# Substitutions in a nanobody directed against an Ig-like domain-containing protein

The target was an Ig-like domain-containing protein, represented by this sequence: MTVSPASLSSLETGATRQFTASAEKSDGSTETTGFTWSVTGGGSITQSGLYTAPSASQSTDVSITATLEGVSGTATISEIVAPAPTIVAKGPITGKTGGSSTNFTTMFTVTNSAAADYTFVVTPIEAGTVSAAGALTLDAAASGEVTVQASLTADPSINATCTFTGVTPA

The starting nanobody, numbered sequentially like the target, was: EVQLVESGGGVVQPGRSLRLSCAASGFLFKYYMMHWVRQAPGKGLEWIGNILRLGKINYNPSLKSLVTISRDDSTNTLYLQMNSLRAEDTAIYYCARSNHLDEPFDYWGKGTLVTVSS

The two are predicted to dock like this:
Amino acid sequence: MTVSPASLSSLETGATRQFTASAEKSDGSTETTGFTWSVTGGGSITQSGLYTAPSASQSTDVSITATLEGVSGTATISEIVAPAPTIVAKGPITGKTGGSSTNFTTMFTVTNSAAADYTFVVTPIEAGTVSAAGALTLDAAASGEVTVQASLTADPSINATCTFTGVTPA
Amino acid sequence: EVQLVESGGGVVQPGRSLRLSCAASGFLFKYYMMHWVRQAPGKGLEWIGNILRLGKINYNPSLKSLVTISRDDSTNTLYLQMNSLRAEDTAIYYCARSNHLDEPFDYWGKGTLVTVSS
């Protein structure tokens, strides 16, 4: 009795993975259907062997079992993890005037995250404010160079800085 | 660019302990699983173990009692502690990176040579 894959180091939260099983019959032929599937340690599995990971990260082992006629094989998943977030700054952005707004998506491209996940720092601090939706509004008197640094609130090592050059007062 | 730089190798006497380091740069270290692999002279690659993103560690069963893997995400460093070293532990020791299930490692260090001899 074999289950394939026999082990996975990790799987992303909410992701699916198809498992298959095979058993050698007494006549030397291989049986690949009729298995009963079960799982312990998190997530769910269909009776066709399709595993779905839980929506929360965990380091608890997931154990997937295929059974045919009282004989079992197992597979293990060692952890479930959320996909890594990324952020990349766009720019430099030019042609902005004090009082104008620039949307989050104009300043940054992200994966596996959204604007609400980030904390923002405007430099100089008086040059503007950033809304909850991640949009910069420049102060009416803003001029010259302005930067917006976005840092993931849950992990500030994930960050990027968007630069505005040539800002002119309103 | 991704860089993995092993250090801490050298000549040691049998029965001694040694700690190897792997300095990582050019990527967000904490989001990758990391591995140690070695190659003894004239032998194939031997997987020593890995440490996963959430800190779980898997060891080659034949080496489990001899080694300890750890990581320090604040300094982007992977460690291999080896105890009670024997002549057969003489090898080039590599660190490697992966972020996918059971897929080939995508980046390797140059390795650090450990020689165990009297």

What each substitution did to structure and binding was inferred from computed predictions, not measured.

## CDR3 and the neighbouring loops

The first candidate, K30→R + L101→E + D102→T, was predicted to leave the nanobody about as able to bind the target. Arginine preserved the positive charge at CDR1 position 30 and its salt bridge with target D155. In CDR3, both replacements gave up packing around target L8, while E101 formed a backbone hydrogen bond to target S10. The original packing therefore appeared replaceable.

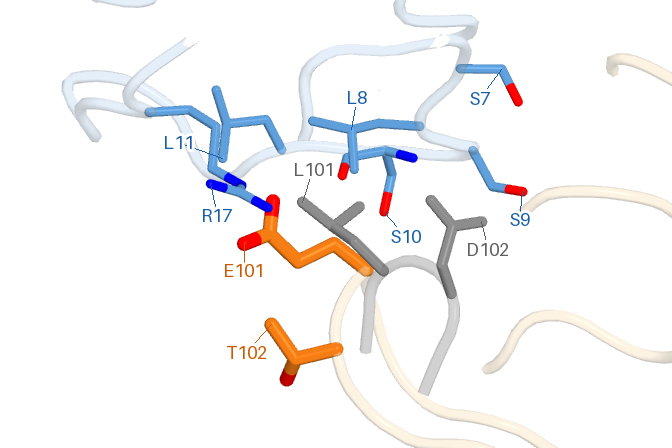
L101→E + D102→T near target L8, S9 and S10, with old side chains gray, new ones orange and target residues blue. The close-ups each come from a single predicted structure, whose polar contacts are dashed; only those that persist from model to model count as bonds in the text.

The computed outcome of N50→L + L52→Y + L101→Q was no real change in binding. In CDR2, tyrosine retained leucine's packing against target S9 and E79 and added packing and a hydrogen bond with S78. Position 50 lost a marginal contact, and Q101 only grazed the target. These changes may have cancelled, or each may have mattered little.

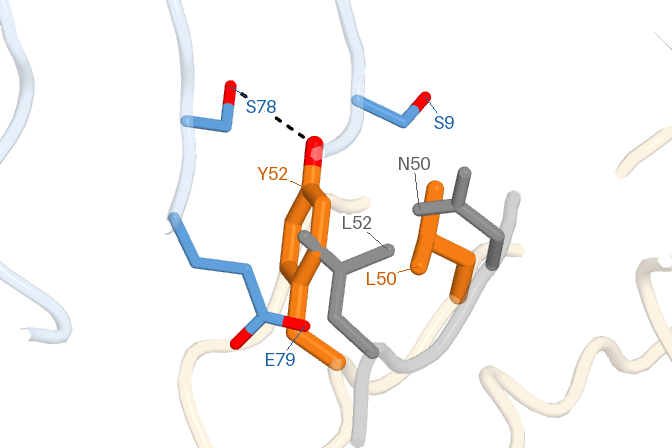
L52→Y + N50→L beside target S9, S78 and E79.

By the model's reckoning, F29→I + N58→H + L101→R bound about as well as the parent sequence, still the starting design. Position 29 had no stable contact, H58 brushed target S78 as asparagine had, and R101 kept the packing against target L8 and S9. Binder K30 stopped packing against target D155 without evident net cost.

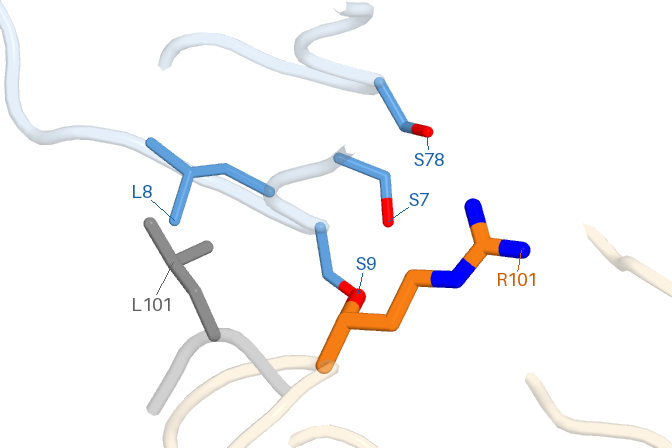
L101→R near target L8 and S9, with the old binder superimposed on the new pose.

## CDR1 and the CDR2 contact patch

The Y31→N + L54→F + D102→G candidate was expected to be far less able to bind. In the parent sequence, Y31 lay against target A84, P85 and I158 and hydrogen-bonded to D155; L54 nestled among target Q58, S59, E79 and V81; and D102 met target L8. The candidate could not be placed reliably, so lost aromatic surface at 31 and crowding at 54 remained only plausible explanations.

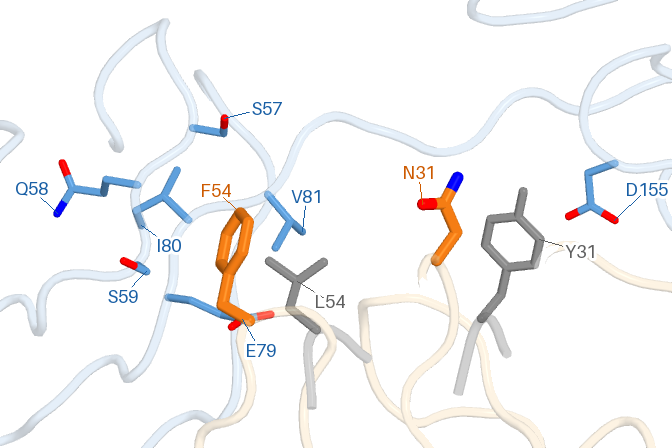
L54→F + Y31→N with target Q58, S59, E79, V81 and D155.

The predicted result of K30→R + M33→I was essentially unchanged binding. Arginine here only skimmed target D155, without the salt bridge, and isoleucine exchanged methionine's packing against target S9 for a faint contact with S10. Neither original interaction seemed indispensable.

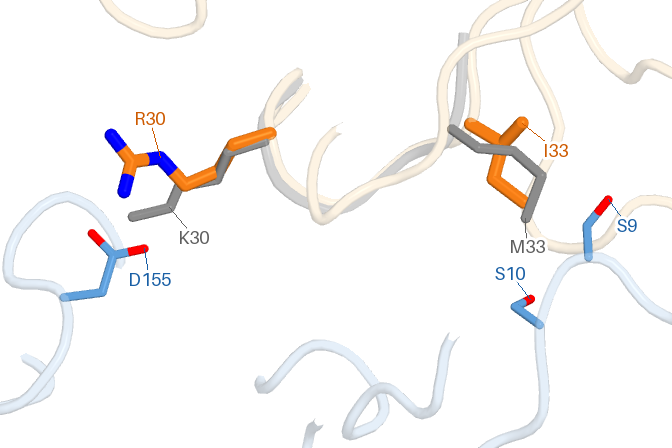
K30→R + M33→I beside target S9, S10 and D155.

The model judged L28→I + N50→I + K56→I a much weaker binder than the parent sequence. L28 had rested against target I158, and N50 had scarcely reached target S9. K56 had formed a salt bridge with target D61 and hydrogen bonds to the backbone of target S59 and S78. Isoleucine's side chain can supply neither interaction, making position 56 the likeliest cause, although no dependable structure confirmed this.

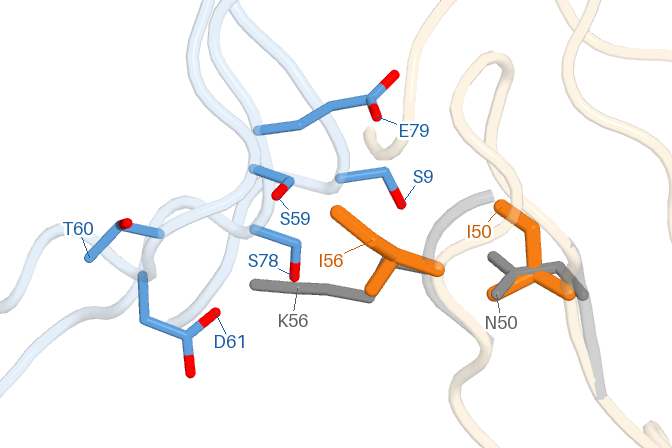
K56→I + N50→I, superimposed on the earlier pose, near target S9, S59, D61 and S78.

The L54→V + K56→N + N58→Q candidate was predicted to be far less capable of binding. Its placement was uncertain, but valine has less reach than leucine towards target V81, and short, neutral asparagine cannot reproduce lysine's salt bridge with target D61. These seemed likelier causes than the change at 58, which had only grazed target S78.

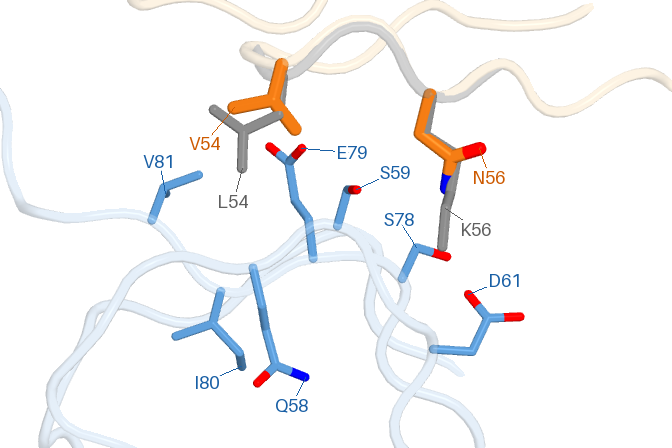
L54→V + K56→N, laid onto the earlier pose, with target S59, D61, E79 and V81.

The modelled outcome of M33→S + D102→V was a loss of binding. The original residues had packed against target S9 and L8, respectively, and the candidate had no reliable bound arrangement. Both contacts had been surrendered earlier without net harm, so their loss alone did not readily explain the result.

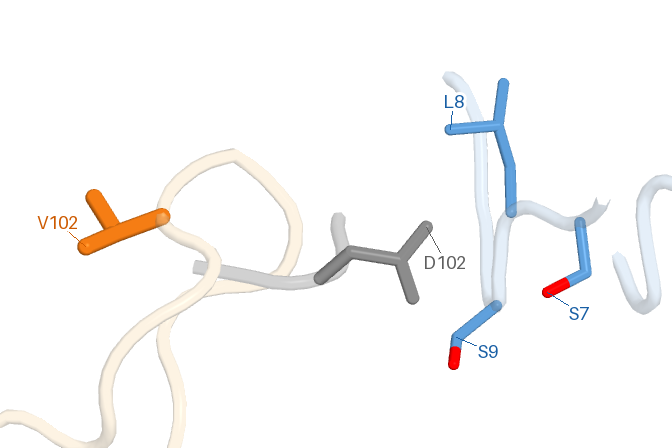
D102→V, laid onto the earlier pose, beside target S7, L8 and S9.

By the model's estimate, L52→S + K56→R bound far more weakly than the parent sequence. No trustworthy pose emerged. Serine may have been too small to replace leucine against target S9 and E79. Alternatively, arginine's broad, planar end may have fitted poorly where lysine met target D61 and the nearby backbone, despite conserving the charge.

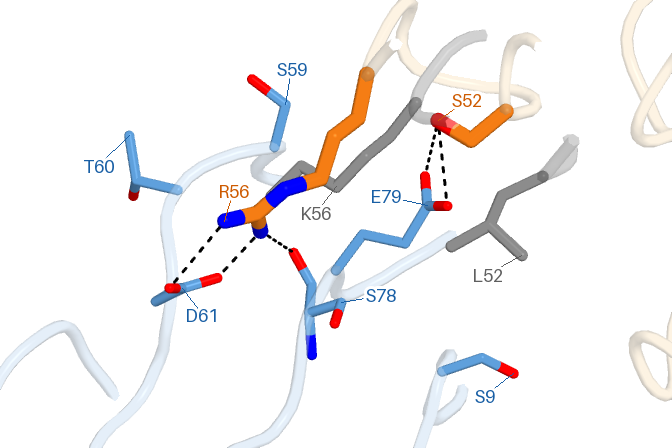
K56→R + L52→S near target S9, D61, S78 and E79.

The K30→L + L52→H substitutions were expected to leave the nanobody much less able to bind. Leucine removed the charge facing target D155, while histidine put a polar ring where L52 had met target S9 and E79. Since tyrosine had been tolerated at 52, bulk alone was an unlikely cause. Without a credible pose, the contacts settled little more.

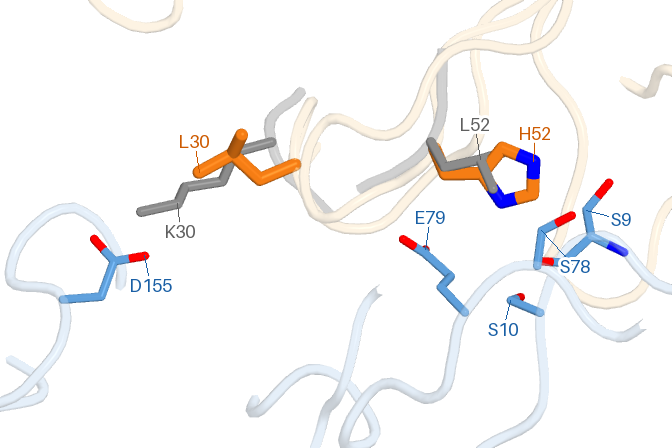
L52→H + K30→L, superimposed on the earlier pose, with target S9, E79 and D155.

## The flank of CDR2 and the CDR3 loop

The predicted outcome of N58→H + P104→E was a gain in binding, and this candidate became the parent sequence. Histidine hydrogen-bonded to target S78, which asparagine had only brushed, whereas position 104 made no lasting contact before or after. The new bond offered an explanation, but N58→H had not produced it in the third candidate. Removing proline's constraint on CDR3 may therefore also have contributed.

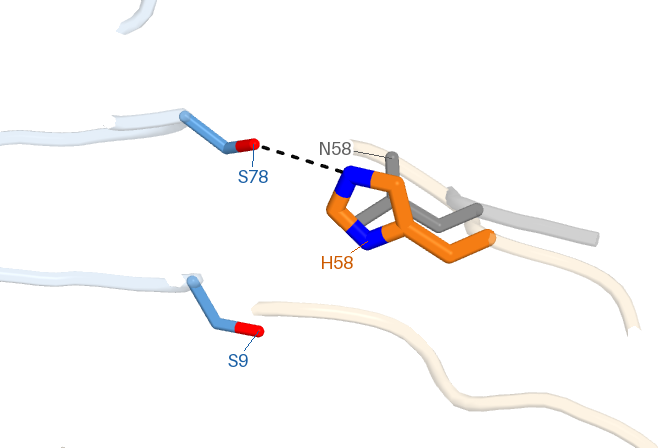
N58→H beside target S9 and S78.

The model rated N99→D + L101→I about as good a binder as the new parent sequence. L101 had already lost its steady contact in that parent, and neither position engaged the target persistently before or after substitution, consistent with the neutral result. Binder L52 lost packing against target S78, and the substitutions were not retained.

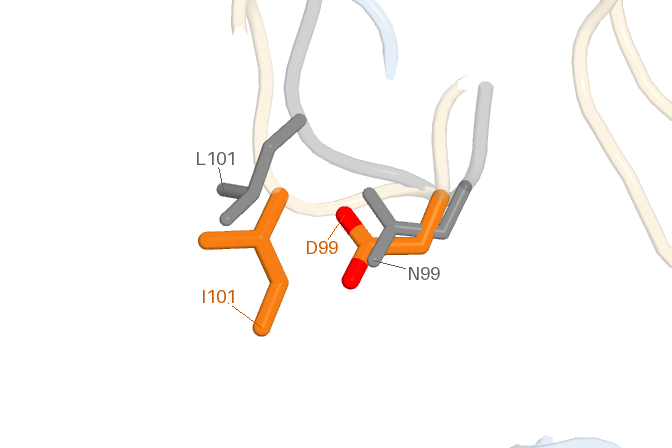
L101→I + N99→D, with no target residue near enough to draw.

## The surface from target E79 to I158

The L28→D + K30→R + R53→G candidate was predicted to be far less able to bind. L28 had packed against target S157 and I158, while R53 had lain against target V81 and formed backbone-mediated hydrogen bonds with E79 and A82. The new complex was unresolved, but K30→R had been tolerated before. Suspicion thus fell on a charged aspartate beside hydrophobic target I158, or on glycine's flexibility and missing side chain.

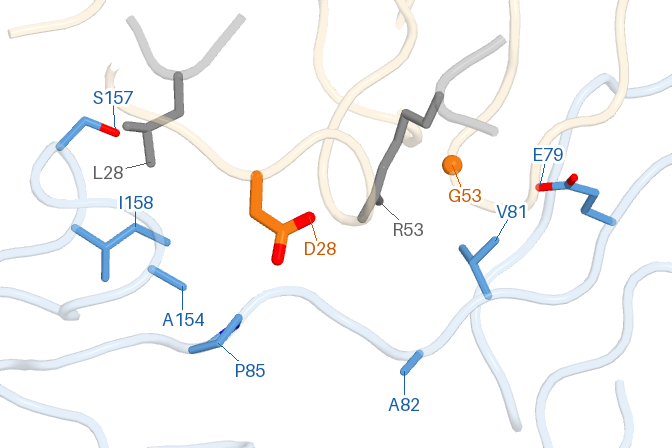
R53→G + L28→D with target E79, V81, A82, S157 and I158.

The computed result of L28→P + K30→R + M33→I was improved binding, and all three substitutions were carried forward. Proline kept the packing against target I158 but not S157, R30 preserved the salt bridge with target D155, and I33 only skimmed target S9 and S10. Elsewhere, binder G55 and K56 gained backbone hydrogen bonds to target E79, against which K56 now also packed. These gains may have outweighed the loss of Y31's hydrogen bond to target D155 and L52's packing against target S78. The other two substitutions had been neutral together, hinting that proline helped by stiffening CDR1, although that comparison involved a different parent sequence.

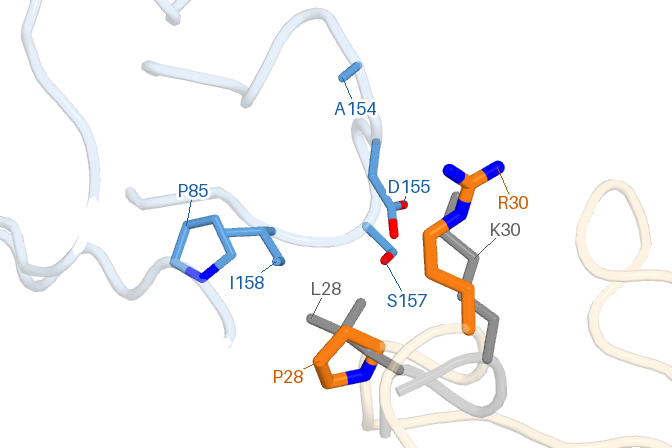
L28→P + K30→R near target D155, S157 and I158.

## The C-terminal side of CDR3

By the model's reckoning, D102→T + F105→I was a stronger binder than the parent sequence, which it replaced. Neither position held a stable contact before or after, but binder L101 gained packing against target E12. The benefit was probably indirect, perhaps a repositioning of CDR3, and could not be assigned to either substitution.

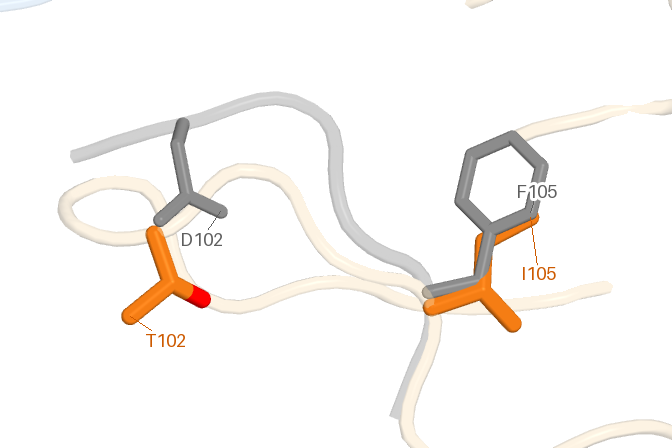
D102→T + F105→I, with no target residue close enough to show.

## The interface as a whole

The best design combined L28→P + K30→R + M33→I + N58→H + D102→T + P104→E + F105→I. It was predicted to bind far better than the starting nanobody, with moderate confidence in the modelled interface.

Its sequence was: EVQLVESGGGVVQPGRSLRLSCAASGFPFRYYIMHWVRQAPGKGLEWIGNILRLGKIHYNPSLKSLVTISRDDSTNTLYLQMNSLRAEDTAIYYCARSNHLTEEIDYWGKGTLVTVSS

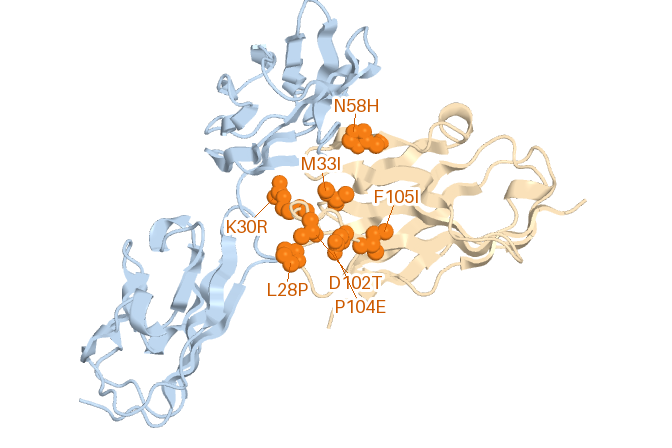
The final complex, with the target pale blue, the binder pale orange and side chains differing from the start as orange spheres.

The predictions favored a conserved CDR2 core, with binder residues 53 to 56 making backbone hydrogen bonds to target E79. This core appeared to need leucine or tyrosine at 52, arginine at 53 and leucine at 54 against target V81, and lysine at 56 opposite target D61. Histidine at 58 could add a hydrogen bond to target S78. In CDR1, the favored pattern was a nonpolar residue at 28 against target I158, a positive charge at 30 near target D155, and an aromatic ring at 31 over target A84, P85 and I158.

CDR3 was more permissive, ultimately engaging target S10, E12 and V81 through H100, target E12 through L101, and target S9 through E103. Every large predicted loss included a substitution at 52, 53, 54 or 56, though never in isolation. The predictions thus argued against shrinking these side chains, enlarging L54 or replacing K56 even with arginine, and favored adjusting the loops around an intact CDR2 core.